The binder covers a mixed surface on 7,8-dihydroneopterin aldolase from Verrucomicrobiaceae: the polar face of a helix, two stretches of strand, and nearby loops bearing a few hydrophobic side chains. All structures and outcomes here are computed predictions of the interface, untested by experiment.

Target sequence: MESLHQIEIRRLKVSCHIGVPEEERALPQQLRVTVKLTSATPFEAMGDEISRTLDYAALASAIQDLSSARPRRLIETLAADVADLVLESPVVKSVEVTVEKHILPDTECVAVHLRRGR

Starting design, a 72-residue minibinder: QSAYERELAELDRQIREVDGEVAAGDVSRATLRRQRRARRKRRNVLAEIGTELYFAQKEDPAKAARLLRLLQ

This is the structural model for those sequences.
Amino acid sequence: MESLHQIEIRRLKVSCHIGVPEEERALPQQLRVTVKLTSATPFEAMGDEISRTLDYAALASAIQDLSSARPRRLIETLAADVADLVLESPVVKSVEVTVEKHILPDTECVAVHLRRGR
Amino acid sequence: QSAYERELAELDRQIREVDGEVAAGDVSRATLRRQRRARRKRRNVLAEIGTELYFAQKEDPAKAARLLRLLQ
């Protein structure tokens, strides 16, 4: 079995103007974005050097900026946009994106999951 | 003063400080990064308030009014 070298940014707080009804979309809302990516560089090949791995802080900041950059109706759209952003880094072999939104009174959240490879 | 009001006041102070540094000519990567980070943090607090407001609007109008004031 070939090993997977994965990096996860877990439940990142993002701000998004989101929702199908216009009155909902007019307000900022907190969503949670999880990114789990597969690194093309094996962990043992990184030589304990920060320059040999993904800049997690820069990626997290870019995801937060992306989320707030425009209104969206669907969390599926945000998930796709985040996947596209993450895959811009050539070190990313594949990505799994989860977007969580608390939109129904009787659930803790609705979540969408998107997996995309190179 | 609520926890949100204290947090927003502190972030506003930080933003004024770093904006002043940039206006005085400090356009280093570190200073510009601090400026962007403080603004992102503030945006996140407002989003948290917005989510609470969304749920409060039907169930607790007094709470909704208080939260709405924080967004203005």
């Amino acid at each position: 079995m070939e090993s997977l070298h994965q990096i996860e940014i877990r439940r990142l707080k993002v701000s998004c103007h989101i929702g199908v009804p216009e009155e909902e979309r007019a307000l900022p809302q907190q969503l949670r974005v999880t990114v789990k990516l597969t690194s093309a560089t094996p962990f043992e090949a990184m030589g304990d050097e920060i320059s040999r791995t993904l800049d997690y802080a820069a990626l997290a900041s870019a995801i937060q900026d992306l989320s707030s950059a425009r209104p969206r109706r669907l969390i599926e759209t945000l998930a796709a946009d985040v996947a596209d952003l993450v895959l811009e880094s050539p070190v990313v072999k594949s990505v799994e994106v989860t977007v969580e939104k608390h939109i129904l009174p009787d659930t803790e959240c609705v979540a969408v999951h998107l997996r995309r490879g190179r | 003063q609520s926890a949100y009001e204290r947090e927003l006041a502190e972030l506003d102070r930080q933003i004024r400080e770093v904006d002043g540094e940039v206006a005085a000519g400090d356009v280093s990567r570190a200073t510009l990064r601090r400026q962007r980070r403080a603004r992102r943090k503030r945006r996140n607090v407002l989003a948290e308030i917005g989510t609470e407001l969304y749920f409060a609007q039907k169930e607790d109008p007094a709470k909704a009014a208080r939260l709405l004031r924080l967004l203005q």

Most contacts come from the binder's second helix. Its R40 and R43 form salt bridges with target D65, while A47 and T51 hydrogen-bond to the backbone of target Q30. Farther along, L53, Y54 and F55 rest on target L27, E24 and H102, respectively. From the third helix, L71 reaches target P28. Every edit is to the binder, and each variant is compared with the working design, the best so far.

Y4F, A23S, Y54L and F55R together are predicted to be deleterious. The first two sit in the first helix without steady target contacts, while the others replace the rings lying against target E24 and H102. The variant cannot be placed reliably on the target, and no single edit can be blamed.

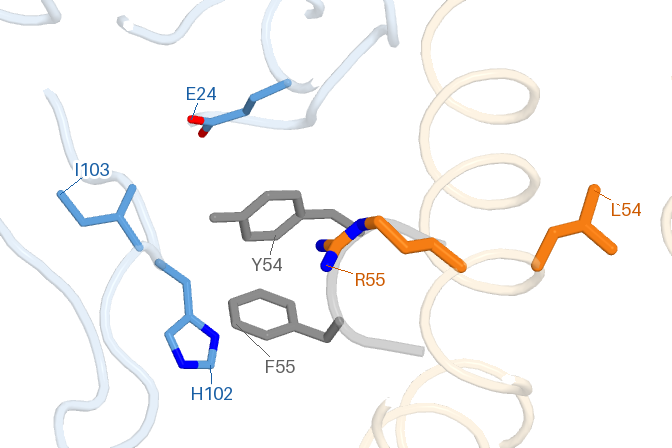
Y54L and F55R are overlaid on the earlier pose near target E24, H102 and I103, with old side chains gray, new ones orange and target residues blue. Only one of the repeated predictions is pictured each time, with dashes for its possible hydrogen bonds; the text follows the consensus of the predictions, so the two can differ.

R40L gives a predicted loss. Arginine hydrogen-bonds to target S61 and pairs with target D65. Leucine's side chain can do neither, which may be why no dependable binding mode emerges.

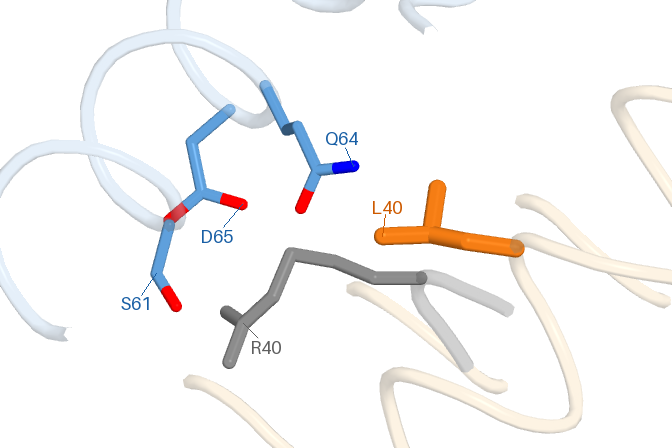
R40L is shown beside target S61, Q64 and D65.

R43T, one turn along the helix, is also predicted to be deleterious. It removes a salt bridge to target D65 and a hydrogen bond to target S68, leaving the binder's placement uncertain. Threonine branches close to the backbone and suits helices poorly, so the incoming residue may matter as much as the lost contacts.

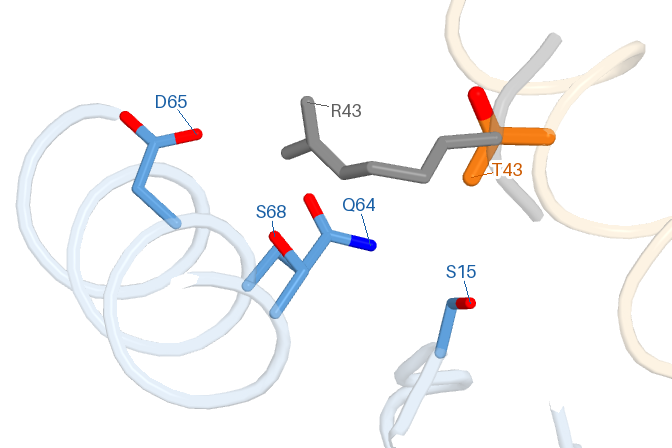
R43T is shown with target S15, Q64, D65 and S68.

Combining R36K, A47G, Y54F and F55R brings a predicted loss. Binder R36 has no steady partner, but the other edits alter side chains that meet the target's strands, E24 and H102. Without a trustworthy model of the complex, their effects cannot be separated.

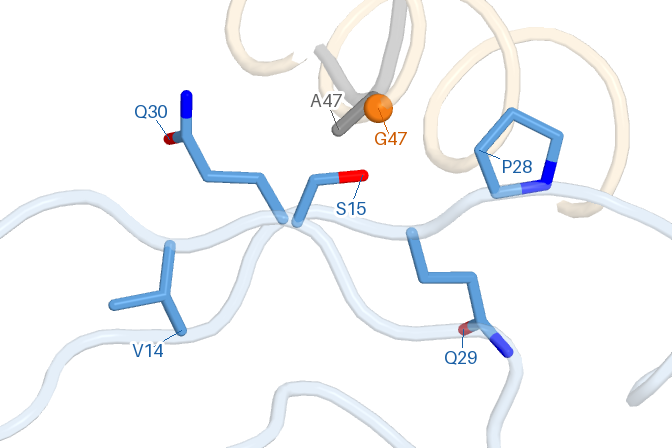
A47G is overlaid on the earlier pose near target S15, Q29 and Q30.

R40H produces a large predicted gain and enters the working design. Histidine gives up the salt bridge to target D65, keeps the hydrogen bond and packing with target S61, and adds packing against target Q64. Nearby, binder N44 now meets target K13, while binder R43 leaves target S68. A compact polar ring plausibly fits this helix face better than a long, flexible arginine.

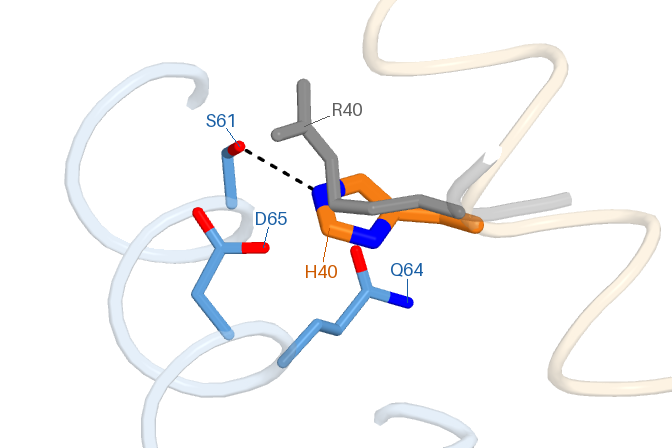
R40H is shown facing target S61, Q64 and D65.

A47G on its own is predicted to be beneficial and is carried forward. Alanine's packing against target S15, Q29 and Q30 disappears, but the backbone hydrogen bond to Q30 survives. Binder R43 also trades packing on target S15 for a backbone hydrogen bond to it. Removing the methyl group may let the helix settle closer to the strands. This edit appeared earlier in a losing combination, a reminder that a group's result says little about each member.

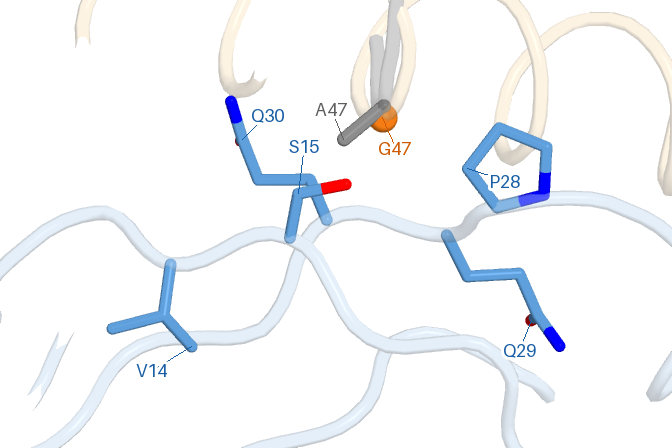
A47G is shown against target S15, Q29 and Q30.

With R36N, L53K, F55W and L71S, the predicted loss is large. N36 only grazes target S61, as arginine did, and K53 still lies on target L27. W55 gains a hydrogen bond to target Q29, but of phenylalanine's packing partners, target H102, I103 and L104, it keeps only I103. S71 loses contact with target P28. Poorer hydrophobic coverage of the loops is one possible explanation for the combined result.

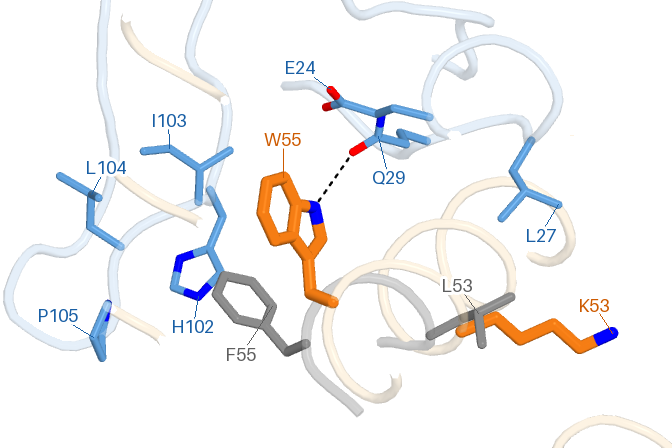
F55W and L53K are shown among target L27, Q29, H102, I103 and L104.

H40M is predicted to be strongly deleterious. Histidine's hydrogen bond to target S61 has no good substitute in methionine, and the binder finds no convincing position. Together with the leucine result, this suggests that the site needs a polar group.

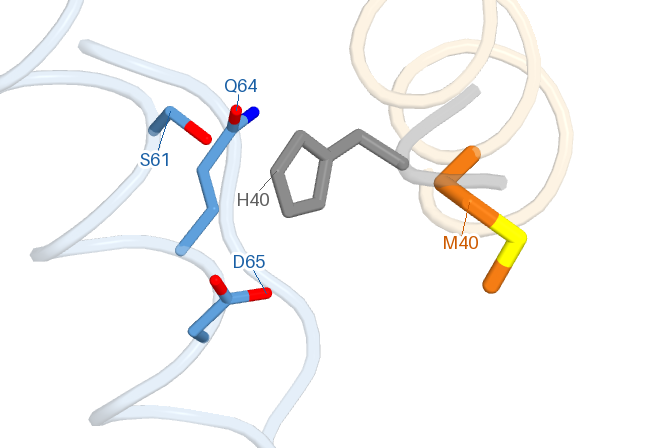
H40M is overlaid on the earlier pose beside target S61, Q64 and D65.

L71G, in the third helix, leads to a predicted loss. Leucine covers target P28, whereas glycine merely brushes target L27. The nonpolar contact with the proline ring appears useful, even though it lies outside the main binding helix.

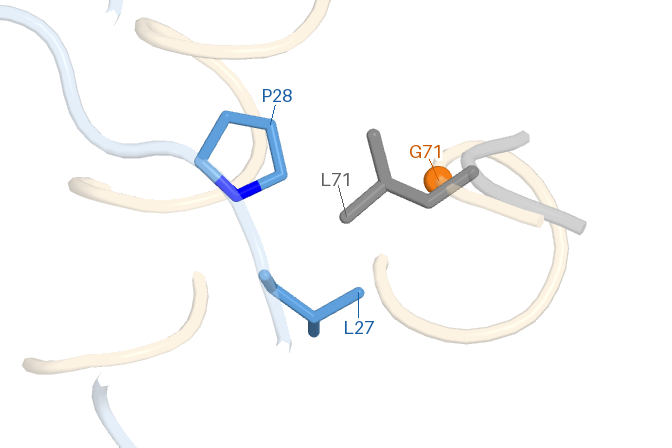
L71G is shown next to target L27 and P28.

H40N is predicted to be neutral, so histidine stays. Asparagine retains packing against target Q64 and hydrogen-bonds to target D65 instead of S61. Binder R36 now rests on target S61 and forms a salt bridge with target D65. Another compact polar residue can apparently serve here, with a neighbor sharing the work.

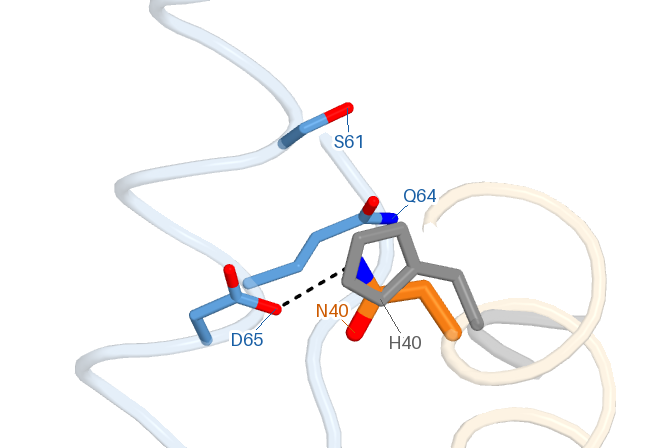
H40N is shown with target S61, Q64 and D65.

F55A leaves the prediction essentially unchanged and is not kept. The ring's contacts with target H102, I103 and L104 vanish, but binder E48 gains a hydrogen bond to target Q30, and binder Y54 spreads onto target E23 and L27. These additions may offset the loss, showing how a well-packed residue can still be replaceable.

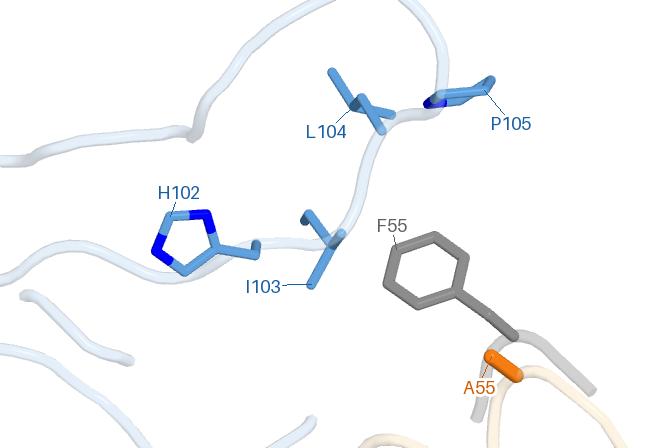
F55A is shown beside target H102, I103, L104 and P105.

G47E causes a large predicted loss. Glycine sits where the binder's backbone bonds to that of target Q30, and with glutamate there the complex cannot be modelled with confidence. If even alanine is less favorable at this close approach, a longer, charged side chain probably has no room.

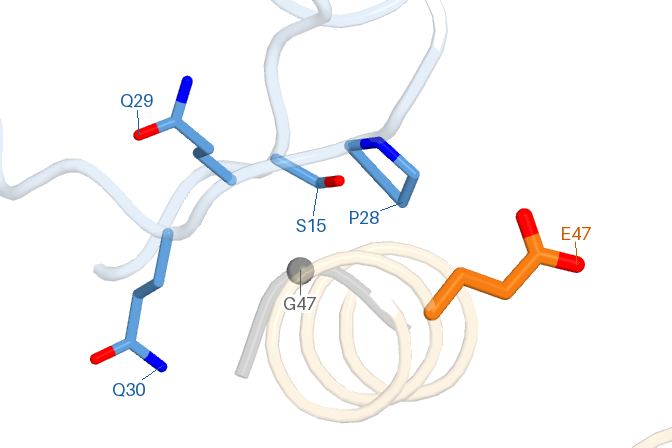
G47E is overlaid on the earlier pose near target S15, P28, Q29 and Q30.

The variant carrying R29S, H40N, R43M and F55Q is predicted to be deleterious. Binder position 29 has no steady contact before or after, and N40 and R36 repeat the arrangement seen with H40N alone. M43 keeps the backbone hydrogen bond to target S15 but loses the salt bridge to target D65. Q55 exchanges the ring's packing for a hydrogen bond to the backbone of target H102. Since H40N alone is neutral, the cost probably lies in the other edits or their combination.

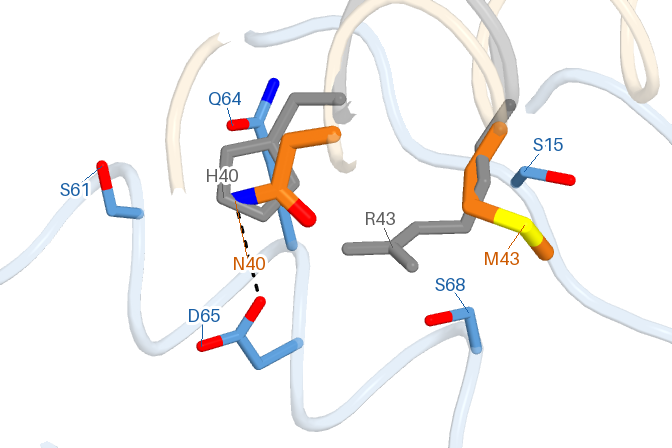
H40N and R43M are shown with target S15, S61, Q64, D65 and S68.

H40F, G47M, E48T and F55V together yield a large predicted loss, with no reliable placement on the target. Binder E48 had only a glancing contact with target Q30, and F55 has already proved replaceable. A nonpolar ring at 40 and bulk at 47 are the likelier causes, given the single edits at those positions, though neither is isolated here.

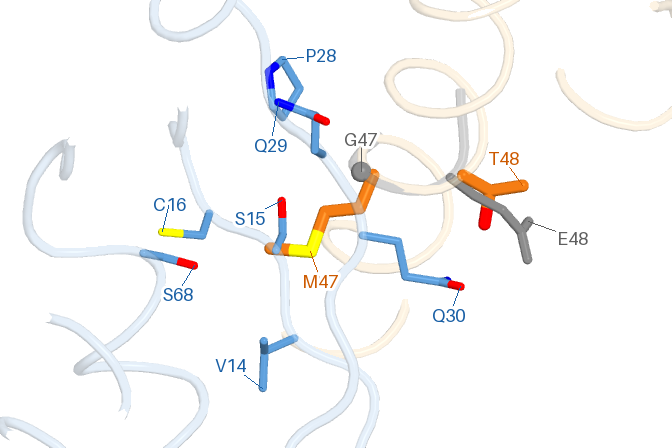
G47M and E48T are overlaid on the earlier pose near target S15, Q29 and Q30.

N44E is predicted to be deleterious. Both asparagine and glutamate lie against target K13, and no salt bridge appears despite the now opposite charges. The contacts do not explain this loss.

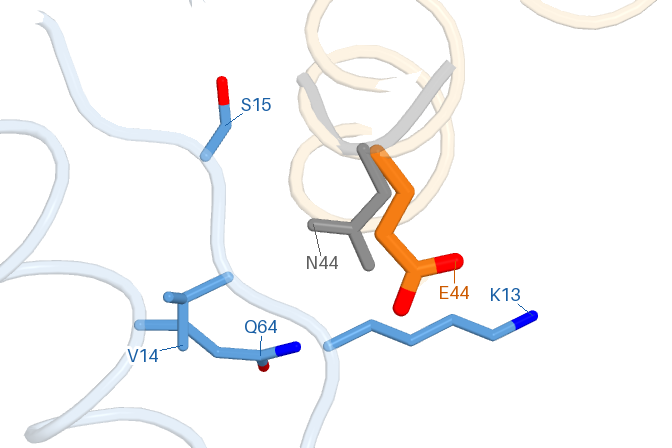
N44E is shown near target K13, V14, S15 and Q64.

R43A, L53V, Y54L and F55Q together are predicted to be beneficial, and all are kept. A43 drops the salt bridge to target D65 but preserves the backbone hydrogen bond to target S15. V53 stays on target L27, while L54 keeps tyrosine's contacts with target E24 and I103 and adds target L27 and Q29. Q55 hydrogen-bonds to the backbone of target H102 and leans on target I103. Elsewhere, binder H40 shifts its hydrogen bonding from target S61 to Q64 and D65, and binder N44 gains a backbone hydrogen bond to target Q30. The smaller side chains may seat the whole helix more snugly, but the credit belongs to the group.

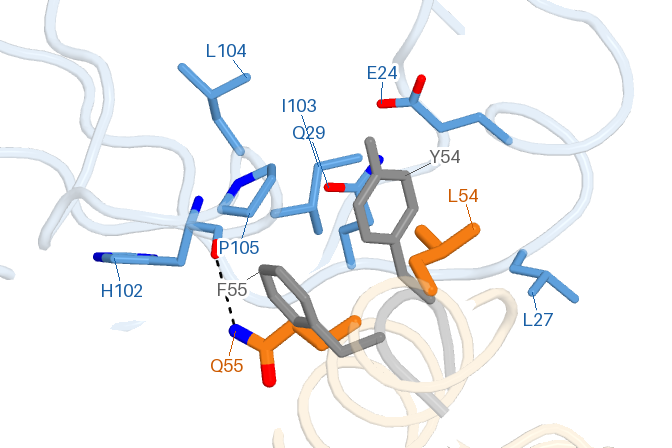
Y54L and F55Q are shown among target E24, L27, Q29, H102 and I103.

This last variant is the best overall, with a large predicted gain over the start. It carries R40H, R43A, A47G, L53V, Y54L and F55Q.

Final sequence: QSAYERELAELDRQIREVDGEVAAGDVSRATLRRQRRARHKRANVLGEIGTEVLQAQKEDPAKAARLLRLLQ

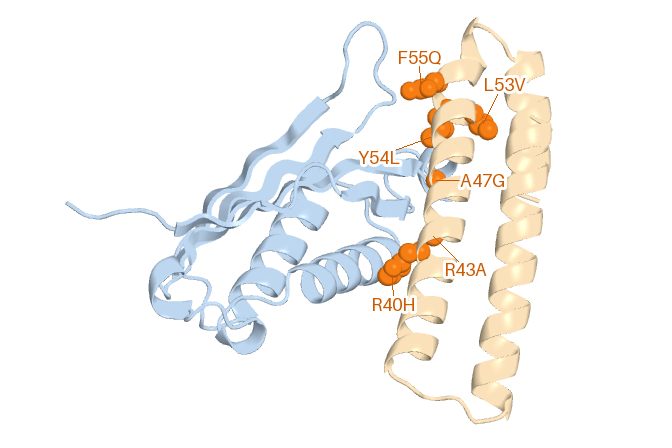
The final complex is shown with the target pale blue, the binder pale orange and side chains that differ from the start as orange spheres.

Against this target, the predictions favor a helix lying close to the strands, with glycine at binder position 47 and hydrogen bonds from positions 43, 44, 47 and 51 to target S15 and Q30. At 40 they favor a compact polar side chain, histidine or asparagine, facing target S61, Q64 and D65, with binder R36 able to supply a salt bridge. Hydrophobic residues at 53, 54 and 71 suit the patch around target L27, P28 and I103, and binder L68 also covers target L27. Position 55 need not be aromatic, and 43 can be alanine, at least alongside the other final edits. The predictions disfavor nonpolar side chains at 40, bulk at 47, threonine at 43, glutamate at 44 and removal of the leucine at 71.